The starting design is a 79-residue minibinder that lies across the strands of a plant THAP4-like heme-binding beta-barrel protein. Its first helix makes much of the contact, with an N-terminal loop and a second helix also touching the barrel. All the structures and binding outcomes here are computed, and none has been measured.

The target: MAEGNPPPLHPVLQPLSFLLGTWRGQGEGGFPTIQSFKYGEEIKLWHSGKPVIAYSQKTWKAASGEPMHAESGYWRPKPDGSIEVIIAQSTGLAEVQKGIYDAERKMVQLQSDAVCNASKVLSIGRVFEVKGDELMYTVEMGIHGHDQQPHLRAVLKKVTGI

The starting binder: MKSSFSSWLFNPEKSKKIILRLYARQAAKALPEKGGKEKVAKLMKSFLKATGSSGPLSEKLAAKFLKEVRAEVEKRRQQ

Computed backbone of the complex, before any changes:
Amino acid sequence: MAEGNPPPLHPVLQPLSFLLGTWRGQGEGGFPTIQSFKYGEEIKLWHSGKPVIAYSQKTWKAASGEPMHAESGYWRPKPDGSIEVIIAQSTGLAEVQKGIYDAERKMVQLQSDAVCNASKVLSIGRVFEVKGDELMYTVEMGIHGHDQQPHLRAVLKKVTGI
Amino acid sequence: MKSSFSSWLFNPEKSKKIILRLYARQAAKALPEKGGKEKVAKLMKSFLKATGSSGPLSEKLAAKFLKEVRAEVEKRRQQ
Repeated sequence: MAEGNPPPLHPVLQPLSFLLGTWRGQGEGGFPTIQSFKYGEEIKLWHSGKPVIAYSQKTWKAASGEPMHAESGYWRPKPDGSIEVIIAQSTGLAEVQKGIYDAERKMVQLQSDAVCNASKVLSIGRVFEVKGDELMYTVEMGIHGHDQQPHLRAVLKKVTGI
Repeated sequence: MKSSFSSWLFNPEKSKKIILRLYARQAAKALPEKGGKEKVAKLMKSFLKATGSSGPLSEKLAAKFLKEVRAEVEKRRQQ
């Protein structure tokens, strides 16, 4: 079929329809071993009509626009409120995330079940929340010697035009 | 000015509270279903994993989870 006709949304994805679209904004990060920093971020979530949401993310230095980090993956929700997410990071790190979603609260919480190809990262937690036209996104990170704790936080606005 | 950025970064207890409420709501929805007790037990284990807690703190959080589940169940019965 022509790529100009959007496919119908699979019923299993309906509770997560609030996430679909392109989101752009700013974030900040840090960790006990890392000096705080600020960055730009774009997240895209879309579907092909299959029961899977495709996900991509990129970040850049706010002042120069220089690329910093990118990742992509797939979100696989189930009718019982559980969800599995697979992410490949541009650094070579791969993660399997499992968690829950709440359509009424417009929230998704993920906790890593596996983290692969990492030199220091042992665990990753992620929370997504949508309020109005804003997506609030947090990442927690655990490394050897430091229990899982806040690492990244961003607020993005939905991009509404082309 | 909203301070949503600072509240997430500066307060791990707020993060745990948000996660607690999410899991407790799902547990309350699952409890009356077939196999509900097993689903609630699984959700509690997932909640504890998501908070990274062990030992006495784990037991304290497990008690908070069950208390929150009971509160959510009562709210649903009154609707």

In the loop, binder F5, W8 and L9 gather around the target's R153. In the first helix, L22, Y23 and Q26 rest on the target's I100, while R21 and R25 face a charged turn. Each trial mutates the running best and is compared with it.

In which direction does R21E push predicted binding? Upward. Binder R21 sits close to the target's R105, one positive charge beside another. Glutamate turns that likely repulsion into a salt bridge, and the mutation is carried forward.

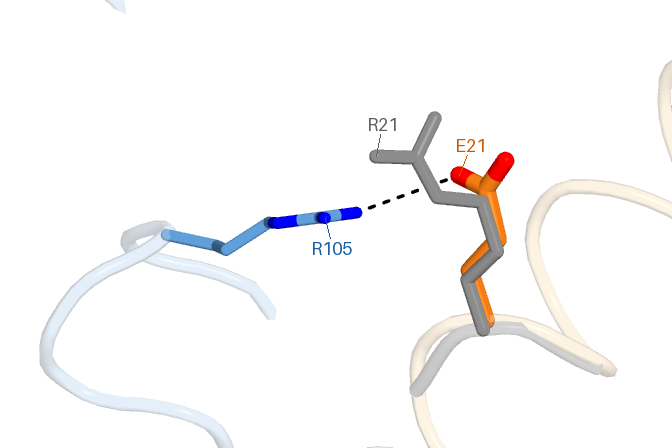
R21E beside target R105, with the old side chain in gray, the new one in orange and the target in blue. Only one of the repeated predictions is pictured each time, with dashes for its possible hydrogen bonds; the text follows the consensus of the predictions, so the two can differ.

Does Q26Y make this a weaker binder? Yes, it is predicted to be weaker. The binder's glutamine packs against target I100 and hydrogen bonds to the backbone of Y101. Tyrosine keeps I100 but trades that bond for backbone bonds to target D80 and S82, apparently a poor exchange. Q26 stays.

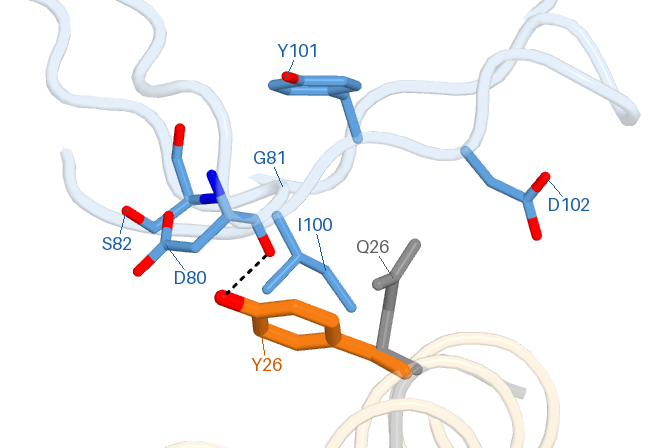
Q26Y with target D80, G81, S82, I100, Y101 and D102.

Is F10W beneficial, detrimental or neutral? Beneficial, by the prediction. Either ring at this loop position rests on the target's P150, and with tryptophan in place, binder P12 joins it there. Proline stacks well against aromatic rings, so the broader one may make a better seat. W10 joins the running best.

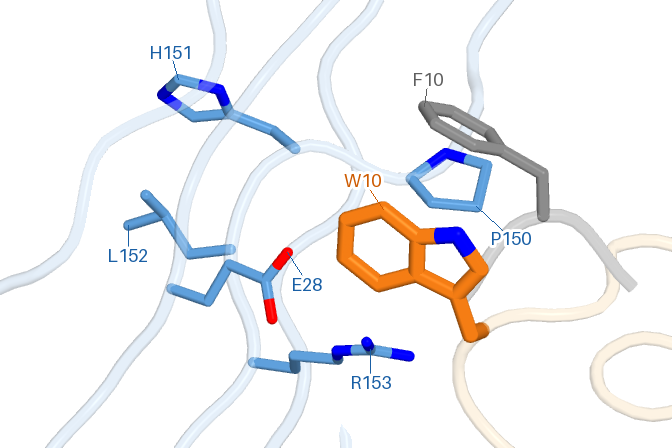
F10W, with the old binder laid onto the new pose, near target E28 and P150 through R153.

Would Y23V leave binding unaffected? No, predicted binding drops sharply. Y23, in the first helix, lies against the target's I100 and Q109 and hydrogen bonds to Q109. With valine, the binder has no reliable modelled position on the target at all. The short, branched side chain probably cannot fill the ring's space, so tyrosine stays.

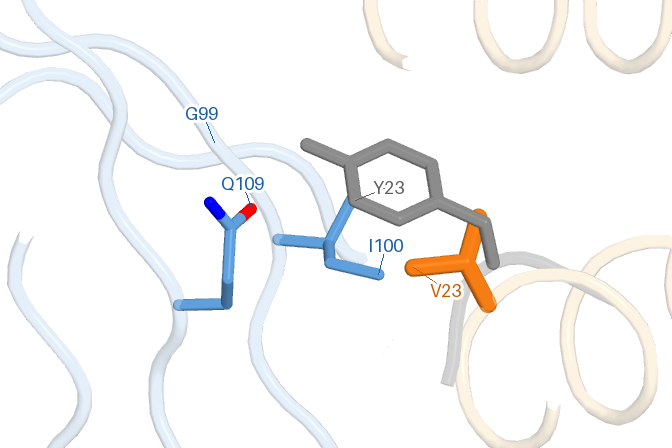
Y23V laid onto the earlier design's pose, with target G99, I100 and Q109.

Which way does R25F move predicted binding? Steeply downward. Although binder R25 is near the target's positive R105, it forms salt bridges with D102 and E104. Phenylalanine touches both acids but cannot pair with their charges, which likely explains the loss. The arginine is kept.

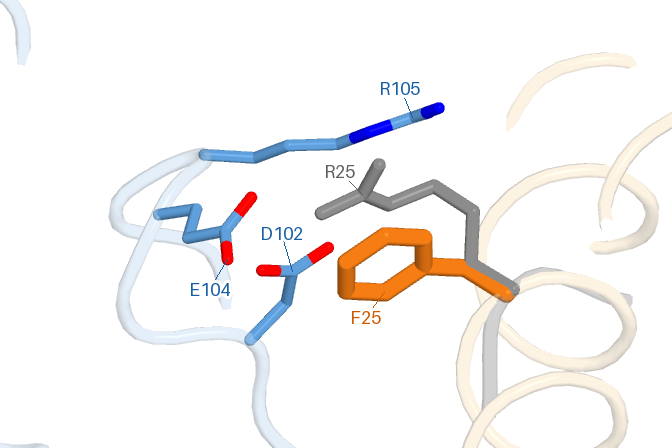
R25F with target D102, E104 and R105.

Might K29R weaken the binder? No, the two are predicted to be about equivalent. One helical turn beyond binder R25, lysine only grazes the target's D102, whereas arginine forms a salt bridge with it. But binder Q26 switches backbone partners and P12 leaves target P150, perhaps cancelling the gain. K29 remains.

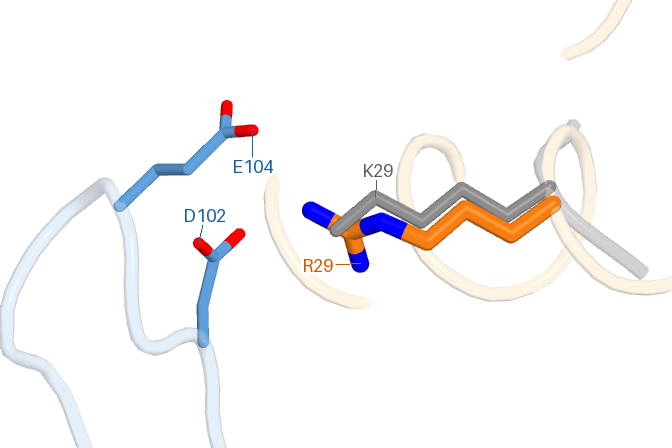
K29R with target D102 and E104.

Which word fits W10H: beneficial, detrimental or neutral? Detrimental, in the model. Where tryptophan rests on the target's P150, the smaller, more polar histidine finds no lasting contact. Together with F10W, this suggests a preference for a large, hydrophobic ring, and tryptophan stays.

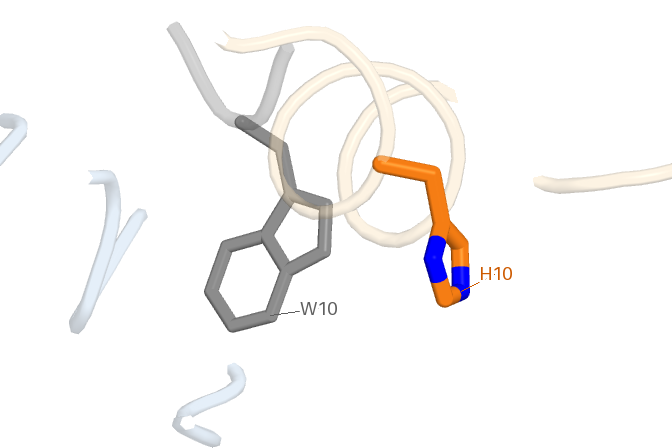
W10H, with the old binder laid onto the new pose and no target residue close enough to be drawn.

Is it true that S15R makes no difference? No, predicted binding rises. Serine, early in the first helix, hydrogen bonds to the target's E140. Arginine lies against that glutamate, forms a salt bridge with it and hydrogen bonds to target T138. The charge pairing is a plausible cause, though the whole binder also shifts on the barrel. R15 is carried forward.

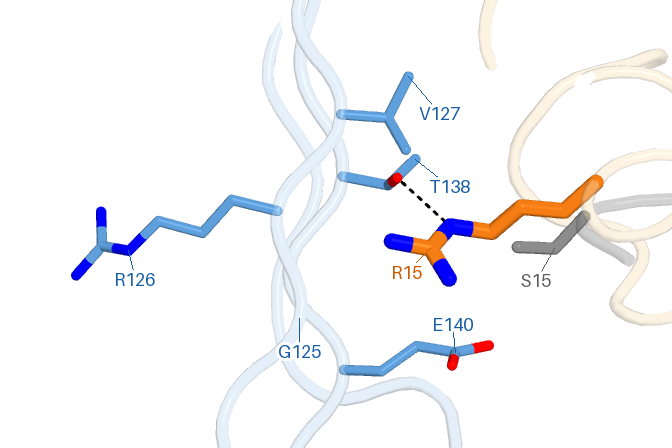
S15R with target G125, R126, V127, T138 and E140.

Where do W8A and S46M together take predicted binding? Upward. By now binder W8 has no consistent contact with the target, and neither does the alanine replacing it. In the second helix, methionine reaches the target's G99, which serine did not. Glycine leaves room on a strand for a long, flexible side chain, so this may help, but neither mutation is tried alone and neither can take the credit. Both enter the running best.

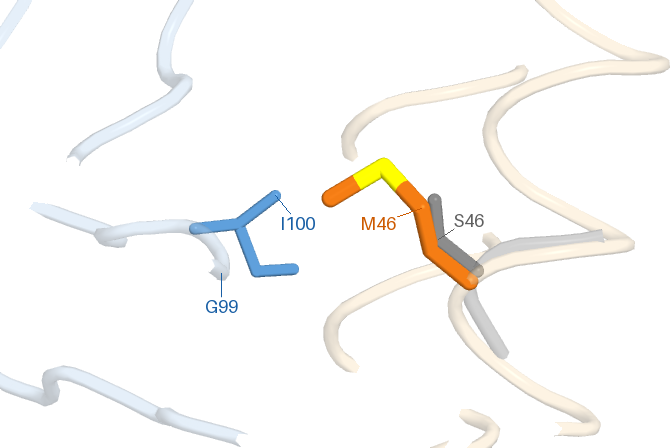
S46M with target G99 and I100.

Does K2E give a weaker binder? Not weaker, just equivalent in the prediction. Near the binder's N-terminus, lysine brushes the target's R153 and glutamate brushes V155. Reversing a charge so loosely engaged seems to matter little, and the mutation is dropped.

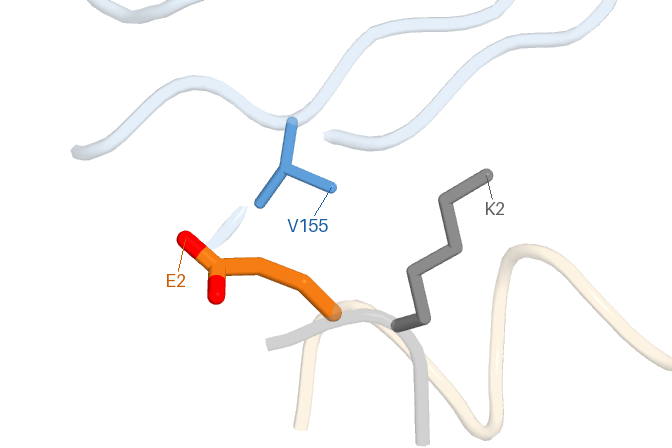
K2E, with the old binder laid onto the new pose, near target V155.

Should S3L be called beneficial, detrimental or neutral? Neutral, as computed. Neither serine nor leucine settles against the target from this part of the loop, so the added hydrophobic surface appears to go unused. S3 stays.

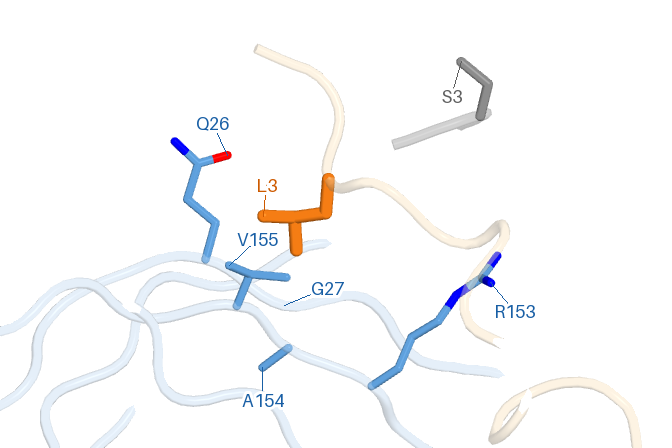
S3L, with the old binder laid onto the new pose, near target Q26, G27, R153, A154 and V155.

Would K2E combined with S7D leave binding as it is? Yes, predicted binding is essentially unaffected. Binder E2 makes no regular contact, while position 7 goes from skimming the target's M136 to a salt bridge with R153. Meanwhile binder P12 and L22 lose their packing against target P150 and R105, respectively, which may offset the new bridge. Neither mutation is kept.

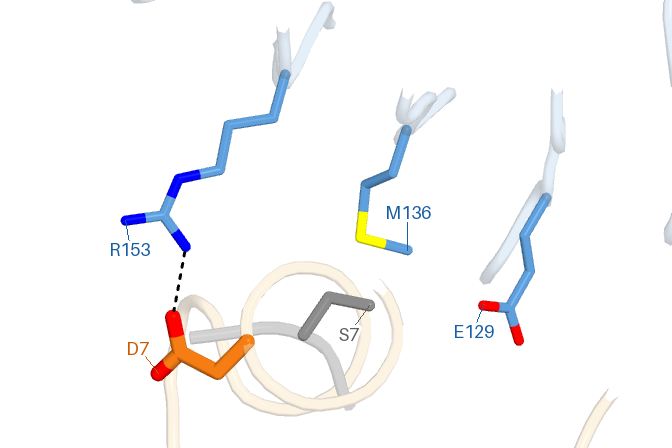
S7D with target E129, M136 and R153.

In which direction do L9I and R15S push predicted binding? Downward. In the loop, leucine touches the target's M107, V127 and T138, whereas isoleucine touches M136 and T138. Serine at binder position 15 reduces the salt bridge with target E140 to a hydrogen bond, and the binder shifts. Undoing the helpful S15R probably contributes, but the share due to L9I is unknown. Both are discarded.

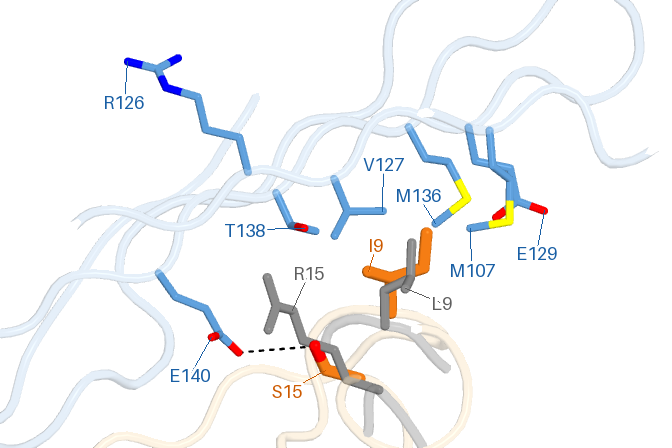
L9I and R15S with target M107, R126, V127, E129, M136, T138 and E140.

Is the binder any weaker with F5V? No, it is predicted to bind about as well. Phenylalanine covers the target's E28, R153, A154 and V155, and valine holds on to none of them. Other binder residues rearrange and may compensate: W10 moves from target P150 and H151 to V155, while R15 and I19 reach V127. With nothing gained, F5 stays.

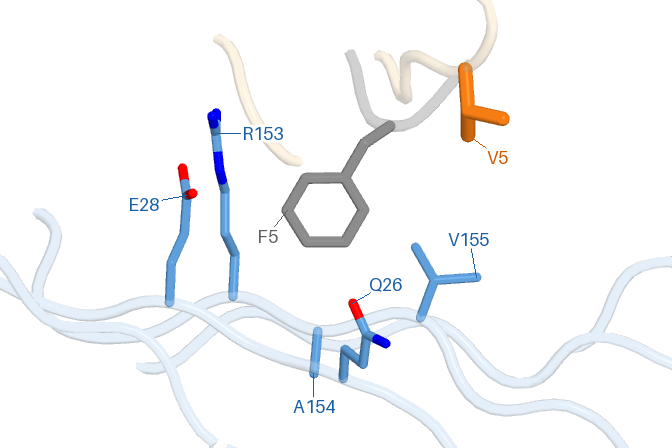
F5V with target Q26, E28, R153, A154 and V155.

Is Y23F a help, a hindrance or neutral? Neutral, by the prediction. Phenylalanine gives up the hydrogen bond to the target's Q109 but still lies against I100 and Q109. Set beside Y23V, this suggests that the ring matters and the hydroxyl is dispensable. The running best keeps Y23.

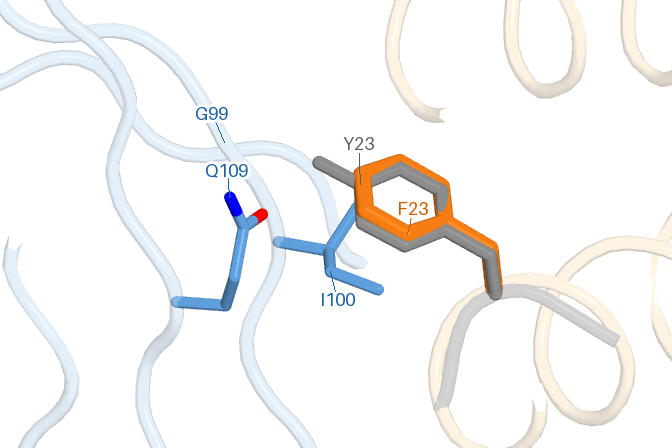
Y23F with target G99, I100 and Q109.

Is it true that R25Y leaves binding untouched? No, predicted binding falls. Tyrosine offers a hydrogen bond to the target's E104 in place of arginine's salt bridges to D102 and E104. Both uncharged rings tried here lose ground, pointing to the value of the positive charge. R25 stays.

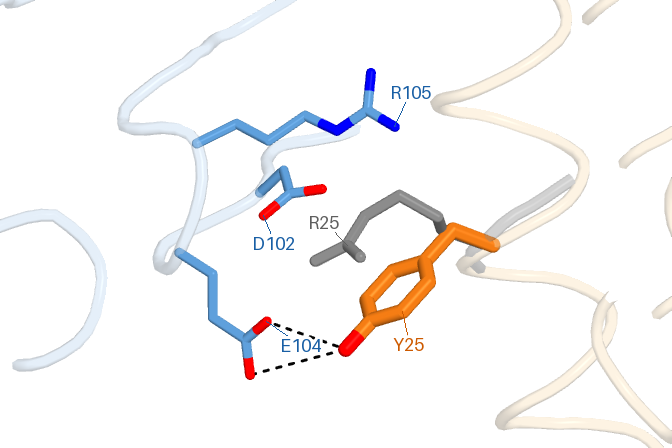
R25Y with target D102, E104 and R105.

Which way does I18V push predicted binding? Nowhere; it stays about level. Both side chains reach from the first helix to the target's M107, so the smaller one seems sufficient, even though binder L22 slips off target R105. The mutation is not adopted.

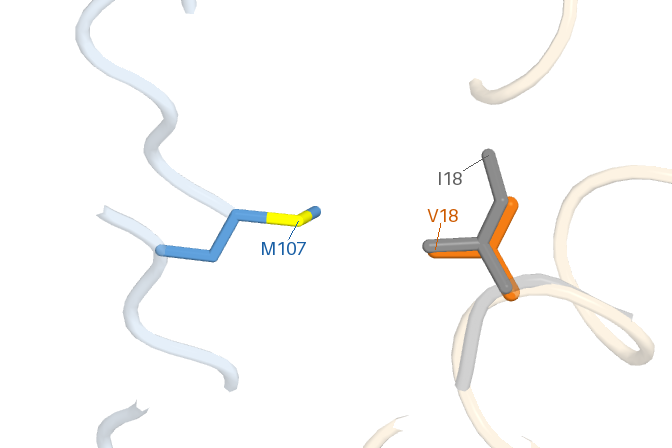
I18V beside target M107.

The best design overall carries W8A, F10W, S15R, R21E and S46M. It is predicted to bind far better than the start, with a confidently modelled interface.

Its sequence: MKSSFSSALWNPEKRKKIILELYARQAAKALPEKGGKEKVAKLMKMFLKATGSSGPLSEKLAAKFLKEVRAEVEKRRQQ

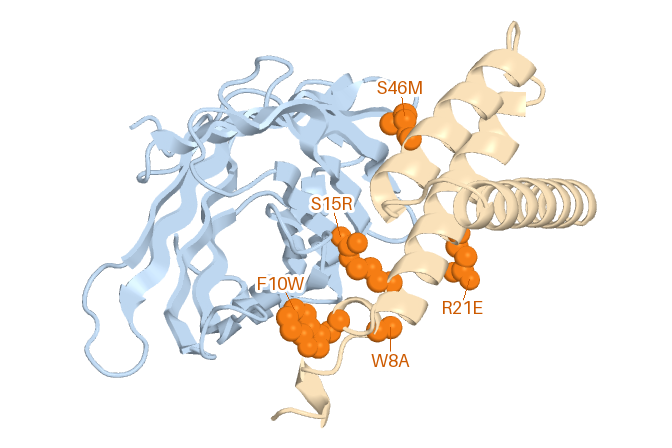
The whole final complex, with the target in pale blue, the binder in pale orange and the side chains that differ from the start as orange spheres.

So what does this target want? The predictions favor a first helix with matched charges: arginine at binder position 15 for target E140, glutamate at 21 for R105, and arginine at 25 for D102 and E104. They favor an aromatic ring at binder position 23, tyrosine or phenylalanine, over target I100 and Q109, and glutamine at 26 to meet the backbone of Y101.

In the loop, they favor tryptophan at binder position 10, which in the final model spans target P150 through R153. Binder L9 and L22 supply hydrophobic contact around target M107, and M46 covers G99, though none of these is tested on its own. Binder positions 2, 3, 5, 18 and 29 tolerate the substitutions tried.

The choices to avoid, by these predictions, are a small side chain like valine at binder position 23, an uncharged ring at 25, a positive charge at 21, histidine at 10 and tyrosine at 26. An extra salt bridge is no sure gain either: those from positions 7 and 29 come with lost contacts elsewhere and leave predicted binding about where it was.